# Antibody swaps against a HEPN domain-containing protein from Spartinivicinus

Target: MHTSLTKAELDRALIKATEMWEKSDDSDYLAKSLLYHNQLVKELDAVYKAAKLYLHSGNGAKEHTKLIRAIDKVEQIEPIKKW

Starting antibody Fv, numbered sequentially along each chain: VH: EVQLQQSGAELVRPGALVKLSCKASGFTYTAYATHWVKQRPEQGLEWIGRIFPETGYSIYDPKFQGKASITADTSSNTAYLQLSSLTSEDTAVYYCARSIIYFFGSYLEYWGQGTSVTVSS VL: DIQMTQSPASLSVSVGETVTITCRASENIGFNLAWYQQKQGKSPQLLVYAADDLADGVPSRFSGSGSGTQYSLKINSLQSEDFGNYYCQHYSFPGPWTFGGGTKLEIK

All structures and binding changes here were predicted by a computational model, not measured.

## Heavy-chain G105W and light-chain Y91R

The variant with heavy-chain G105W and light-chain Y91R was predicted to bind more tightly than the starting antibody, and it became the working design. Neither original residue had a steady target contact. In CDR-H3, the large tryptophan lay against target E43 and K73 and hydrogen-bonded to E43. In CDR-L3, the positive arginine formed a salt bridge with target E22. Either could have helped.

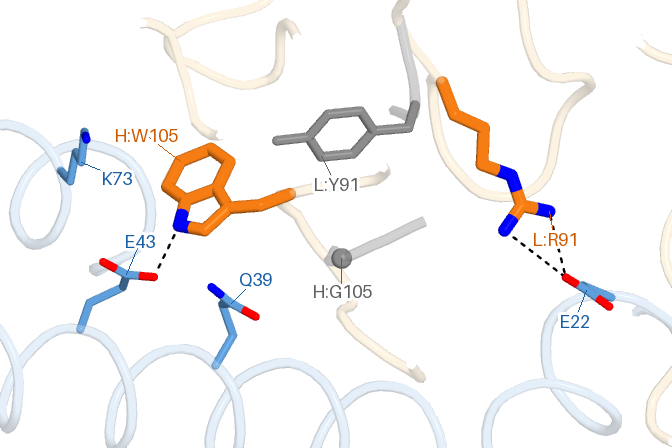
Heavy-chain G105W and light-chain Y91R, old side chains gray and new ones orange, with target E22, Q39, E43 and K73 in blue. Dashes in these pictures mark polar contacts in a single prediction; a bond that most other predictions lack is treated as absent in the text.

## Heavy-chain I101L and Y102E

For heavy-chain I101L with Y102E, predicted affinity held roughly steady, so neither CDR-H3 swap was kept. Leucine retained isoleucine's contact with target I15 and added D11. Glutamate gave up tyrosine's contact with target K42 and only grazed Q39, suggesting that the ring was dispensable.

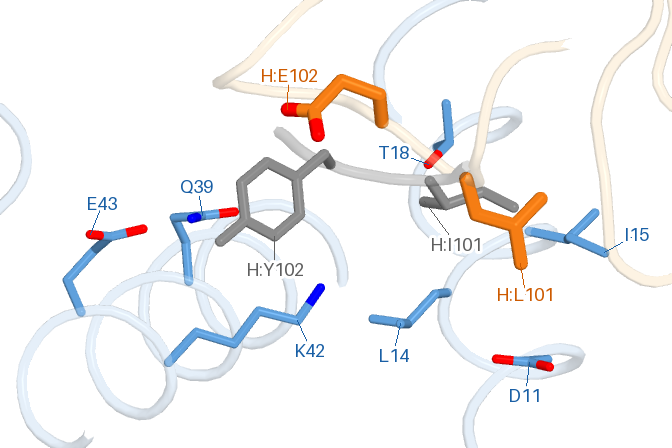
Heavy-chain I101L and Y102E with target D11, I15, Q39 and K42.

## Heavy-chain F103Y and F104L

Heavy-chain F103Y with F104L increased predicted affinity, and both joined the working design. F103 had only brushed target Q39; tyrosine rested against Q39 and K42 and, carrying a hydroxyl, hydrogen-bonded to E43. L104 traded target Y36 for hydrophobic L35, stayed against Q39 and bonded to it through its backbone. Together these apparently outweighed losing heavy-chain W105's hydrogen bond to target E43 and light-chain D52's salt bridge with target R69.

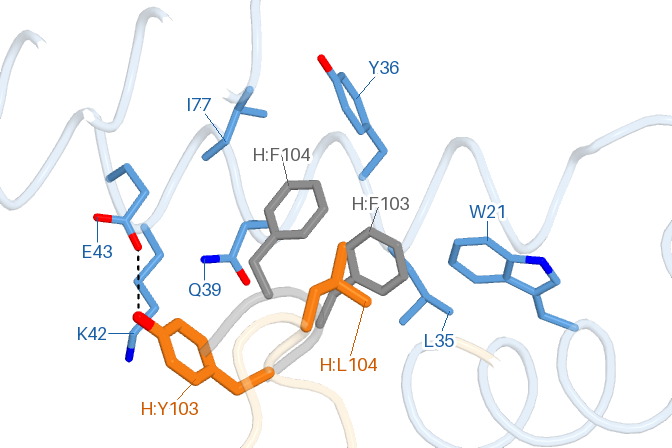
Heavy-chain F103Y and F104L with target L35, Y36, Q39, K42 and E43.

## Heavy-chain I101L and light-chain D52Y

Heavy-chain I101L with light-chain D52Y was predicted to reduce affinity and was dropped. Leucine kept target I15 but lost T18. In CDR-L2, tyrosine leaned on target R69 in place of aspartate's salt bridge with K73, and light-chain A50 lost its backbone hydrogen bond to that lysine. Since I101L had been tolerated earlier, removing the negative charge was the likelier cause.

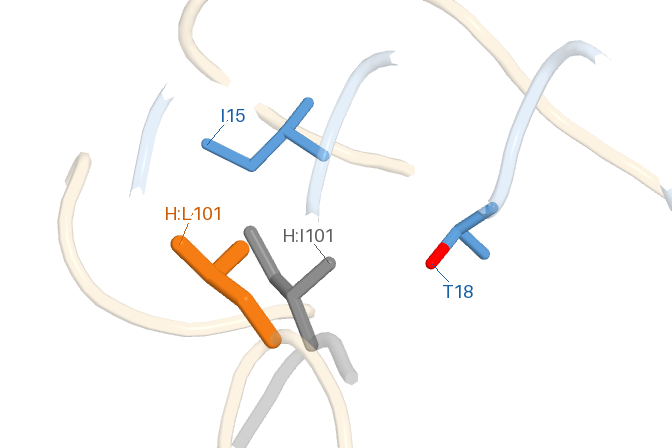
Heavy-chain I101L with target I15 and T18.

## Heavy-chain Y57M and light-chain F31E

The complex carrying heavy-chain Y57M and light-chain F31E was predicted to be far weaker than the working design, which stayed unchanged. In CDR-H2, methionine still touched target E19 and K23 but lost tyrosine's packing and hydrogen bond with E22. In CDR-L1, phenylalanine had covered target D72, K73 and Q76, whereas glutamate reached only Q76, hydrogen-bonding to it. Losing either ring's broad surface could have been costly.

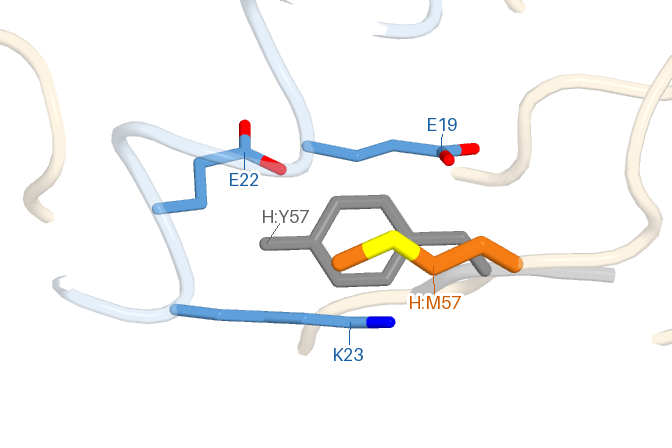
Heavy-chain Y57M with target E19, E22 and K23.

## Heavy-chain T55S and Y103W

With heavy-chain T55S and Y103W, computed affinity was about unchanged, and neither was adopted. In CDR-H2, serine preserved threonine's hydrogen bond to target E19 but, lacking the methyl, lost the packing. Tryptophan stayed against target K42 and reached N38, giving up Q39 and the bond to E43. Position 103 seemed to accept another large ring.

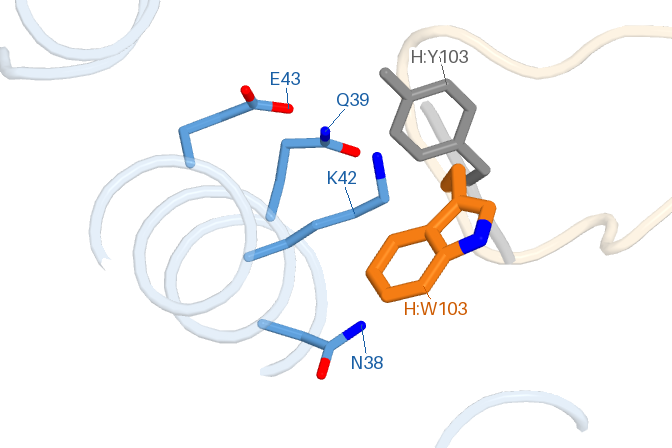
Heavy-chain Y103W with target N38, Q39, K42 and E43.

## Heavy-chain T30D and light-chain F93L

Heavy-chain T30D with light-chain F93L roughly matched the working design in predicted affinity and was set aside. In CDR-H1, threonine had only skimmed target I15, and aspartate made no steady contact. In CDR-L3, leucine exchanged target T18 for E22 while staying against W21, perhaps supplying enough hydrophobic surface to stand in for phenylalanine.

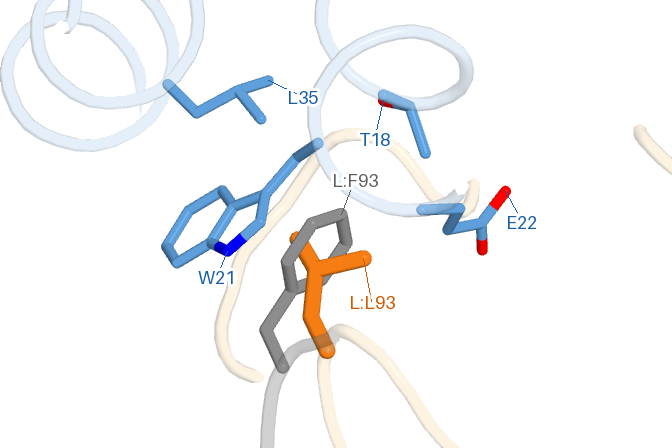
Light-chain F93L with target T18, W21 and E22.

## Light-chain D53E and F93V

Light-chain D53E with F93V was modelled as affinity-reducing and was not kept. In CDR-L2, glutamate preserved aspartate's salt bridge with target K73. Valine lost target T18 and scarcely reached W21, so its short side chain was the more plausible cause. Heavy-chain Y103 also lost its bond to target E43.

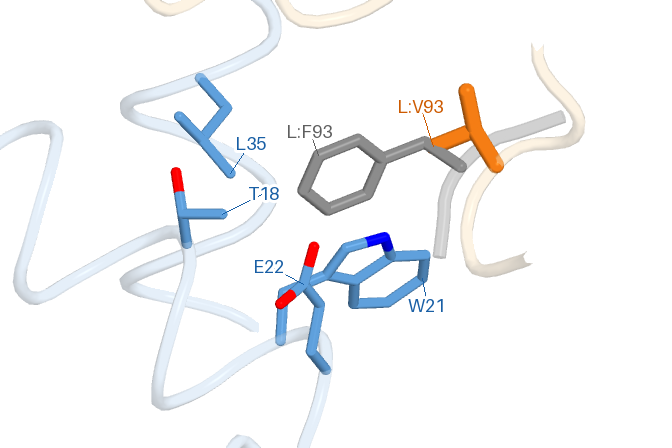
Light-chain F93V with target T18 and W21.

## Heavy-chain Y102G and E109D

The variant with heavy-chain Y102G and E109D was predicted to bind more tightly and became the working design. Y102 had by then settled against target D11 and L14, hydrogen-bonding to D11; glycine instead made a backbone hydrogen bond to N38. Along CDR-H3, Y103 gained target N38 but lost its bond to E43, L104 reached target W21, and W105's backbone bonded to target Q39. Glycine's flexibility may have let the loop fit better. Position 109 had no steady contact either way, though an indirect effect remained possible.

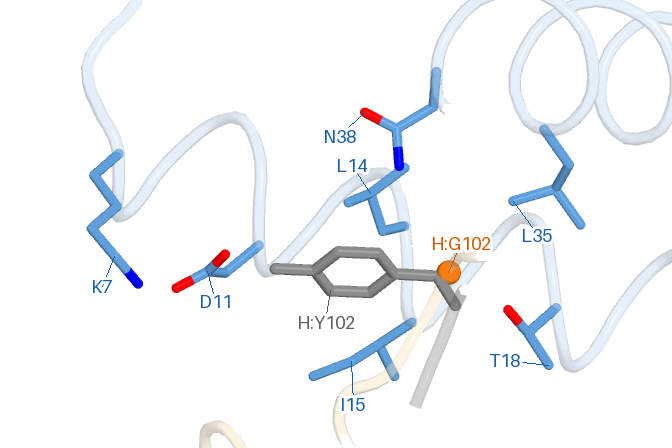
Heavy-chain Y102G with target D11, L14 and N38.

## Heavy-chain R50K and I100F

For heavy-chain R50K with I100F, predicted affinity declined, and both were discarded. In CDR-H2, lysine kept arginine's salt bridge with target E22. In CDR-H3, phenylalanine lost only a faint contact with target K42. These changes explained little, but heavy-chain F52 lost target I15, Y57 its bond to target E22, and Y103 target N38, suggesting that neighbors had shifted.

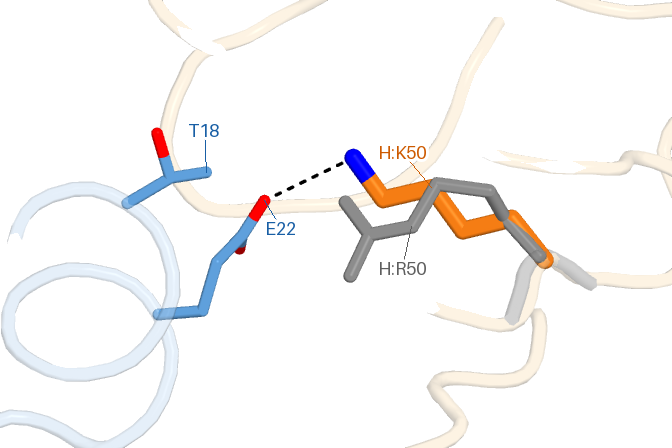
Heavy-chain R50K with target T18 and E22.

## Heavy-chain I59R and light-chain F93W

Heavy-chain I59R with light-chain F93W left predicted affinity about level, and the working design stood. In CDR-H2, arginine turned a glancing contact with target E22 into packing, a salt bridge and a hydrogen bond to its backbone. Tryptophan kept target T18, W21 and L35 but lost E22. With heavy-chain R50 and light-chain R91 already paired with that glutamate, further positive charge may have offered little.

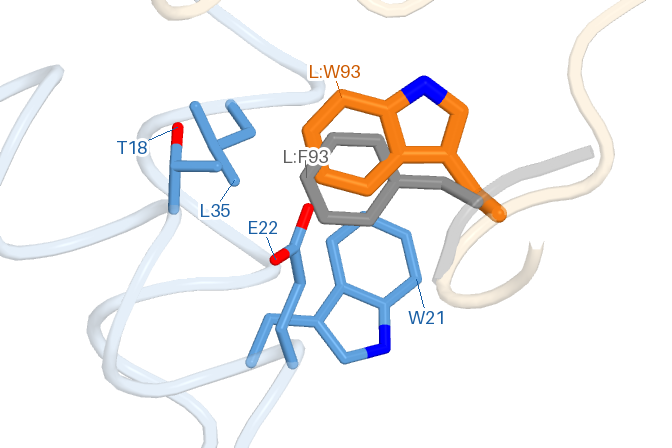
Light-chain F93W with target T18, W21, E22 and L35.

## Light-chain R91Y and F93K

Light-chain R91Y with F93K was predicted to reduce affinity sharply and was dropped. Restoring tyrosine removed the salt bridge with target E22 and put no steady contact in its place. Lysine only grazed target W21, where phenylalanine had covered T18, W21, E22 and L35; a charged tip probably suited this largely hydrophobic patch poorly. Heavy-chain Y103 and L104 lost contacts too.

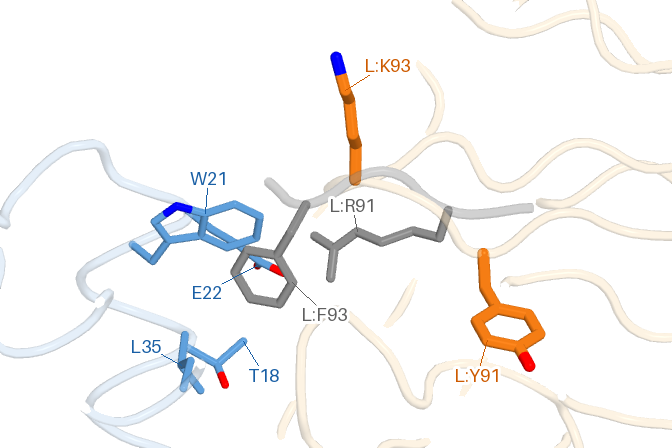
Light-chain R91Y and F93K with target T18, W21, E22 and L35.

## Heavy-chain F52I and W105N

The variant with heavy-chain F52I and W105N was predicted to bind about as tightly as the working design and was not adopted. In CDR-H2, isoleucine covered target I15, T18 and E19 just as phenylalanine had. Asparagine kept the backbone hydrogen bond to target Q39 but lost tryptophan's packing against Q39, E43, K73 and I77. The backbone bond may therefore have mattered more than the ring.

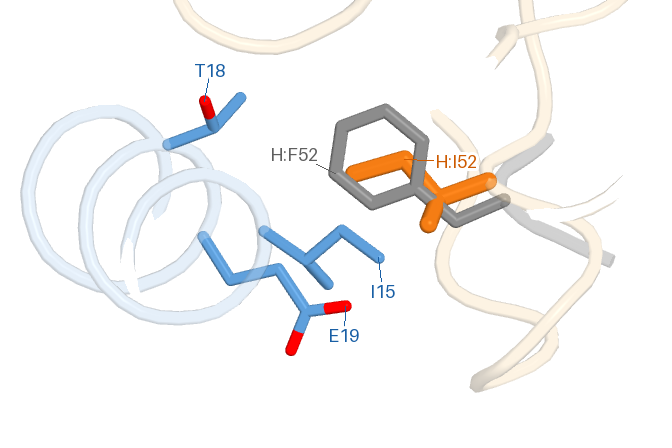
Heavy-chain F52I with target I15, T18 and E19.

## Heavy-chain Y57S and W105Y

With heavy-chain Y57S and W105Y, computed affinity fell, so neither was retained. The small serine touched only target E19, losing K23 and all contact with E22. Y105 merely brushed target Q39, E43 and K73 and, unlike asparagine, lost the backbone bond to Q39. Heavy-chain L104 also left target W21 and L35. Either swap could have been responsible.

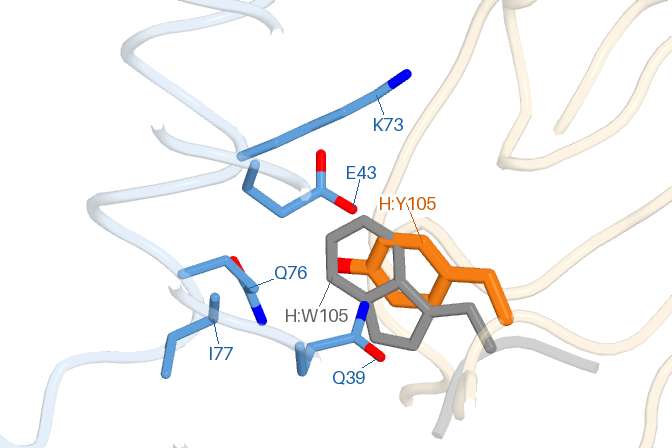
Heavy-chain W105Y with target Q39, E43, K73 and I77.

## Light-chain R91Y and F93S

Light-chain R91Y with F93S greatly decreased predicted affinity and was discarded. The salt bridge with target E22 vanished again, and serine kept only W21 from phenylalanine's patch. Heavy-chain Y103 moved from target N38 and K42 to W21 and L35, and heavy-chain G102 lost its bond to target N38. Both R91Y variants also altered position 93, so the arginine's own share remained unresolved.

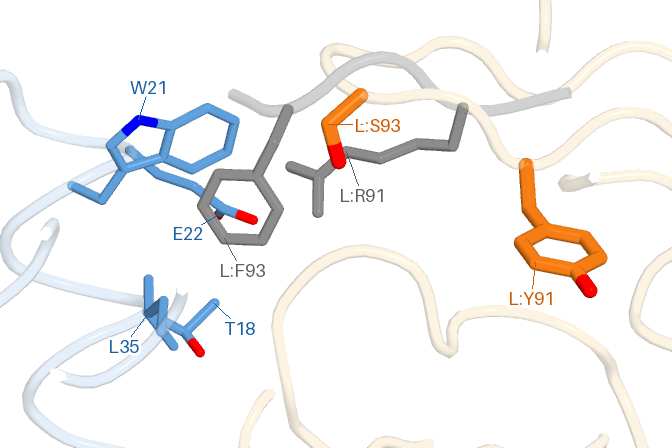
Light-chain R91Y and F93S with target T18, W21, E22 and L35.

## The final design

The best design carried heavy-chain Y102G, F103Y, F104L, G105W and E109D with light-chain Y91R. It was predicted to bind far more tightly than the starting antibody, with a confidently modelled interface.

Final sequence: VH: EVQLQQSGAELVRPGALVKLSCKASGFTYTAYATHWVKQRPEQGLEWIGRIFPETGYSIYDPKFQGKASITADTSSNTAYLQLSSLTSEDTAVYYCARSIIGYLWSYLDYWGQGTSVTVSS VL: DIQMTQSPASLSVSVGETVTITCRASENIGFNLAWYQQKQGKSPQLLVYAADDLADGVPSRFSGSGSGTQYSLKINSLQSEDFGNYYCQHRSFPGPWTFGGGTKLEIK

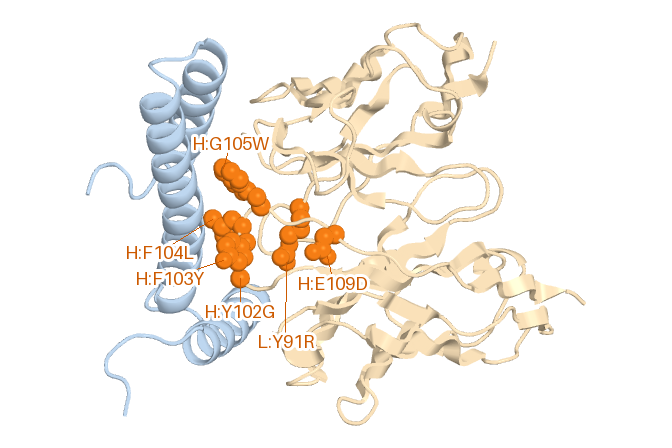
The whole final complex, with the target pale blue, the binder pale orange and side chains differing from the start as orange spheres.

## What this target wants from a binder

The predictions favored complementary charges: arginines at heavy-chain 50 and light-chain 91 facing target E22, and acidic residues at light-chain 52 and 53 facing target K73. Adding another arginine at heavy-chain 59 brought no evident gain.

They favored hydrophobic cover over target W21 and L35, from leucine at heavy-chain 104 and a sizeable side chain at light-chain 93, where phenylalanine, leucine and tryptophan all appeared acceptable. Heavy-chain 52 suited a hydrophobic residue over target I15, and heavy-chain 55 a small hydroxyl-bearing one beside target E19. Rings were favored at heavy-chain 57, by target E22, and light-chain 31, over target D72, K73 and Q76.

In CDR-H3, the models preferred glycine at 102 and tyrosine or tryptophan at 103, with backbone hydrogen bonds from 102 to target N38 and from 104 and 105 to target Q39.

Since every swap came paired, each warning is an inference. The predictions argued against small or charged residues at light-chain 93, removing the charge at light-chain 52 or 91, and replacing the rings at heavy-chain 57 or light-chain 31.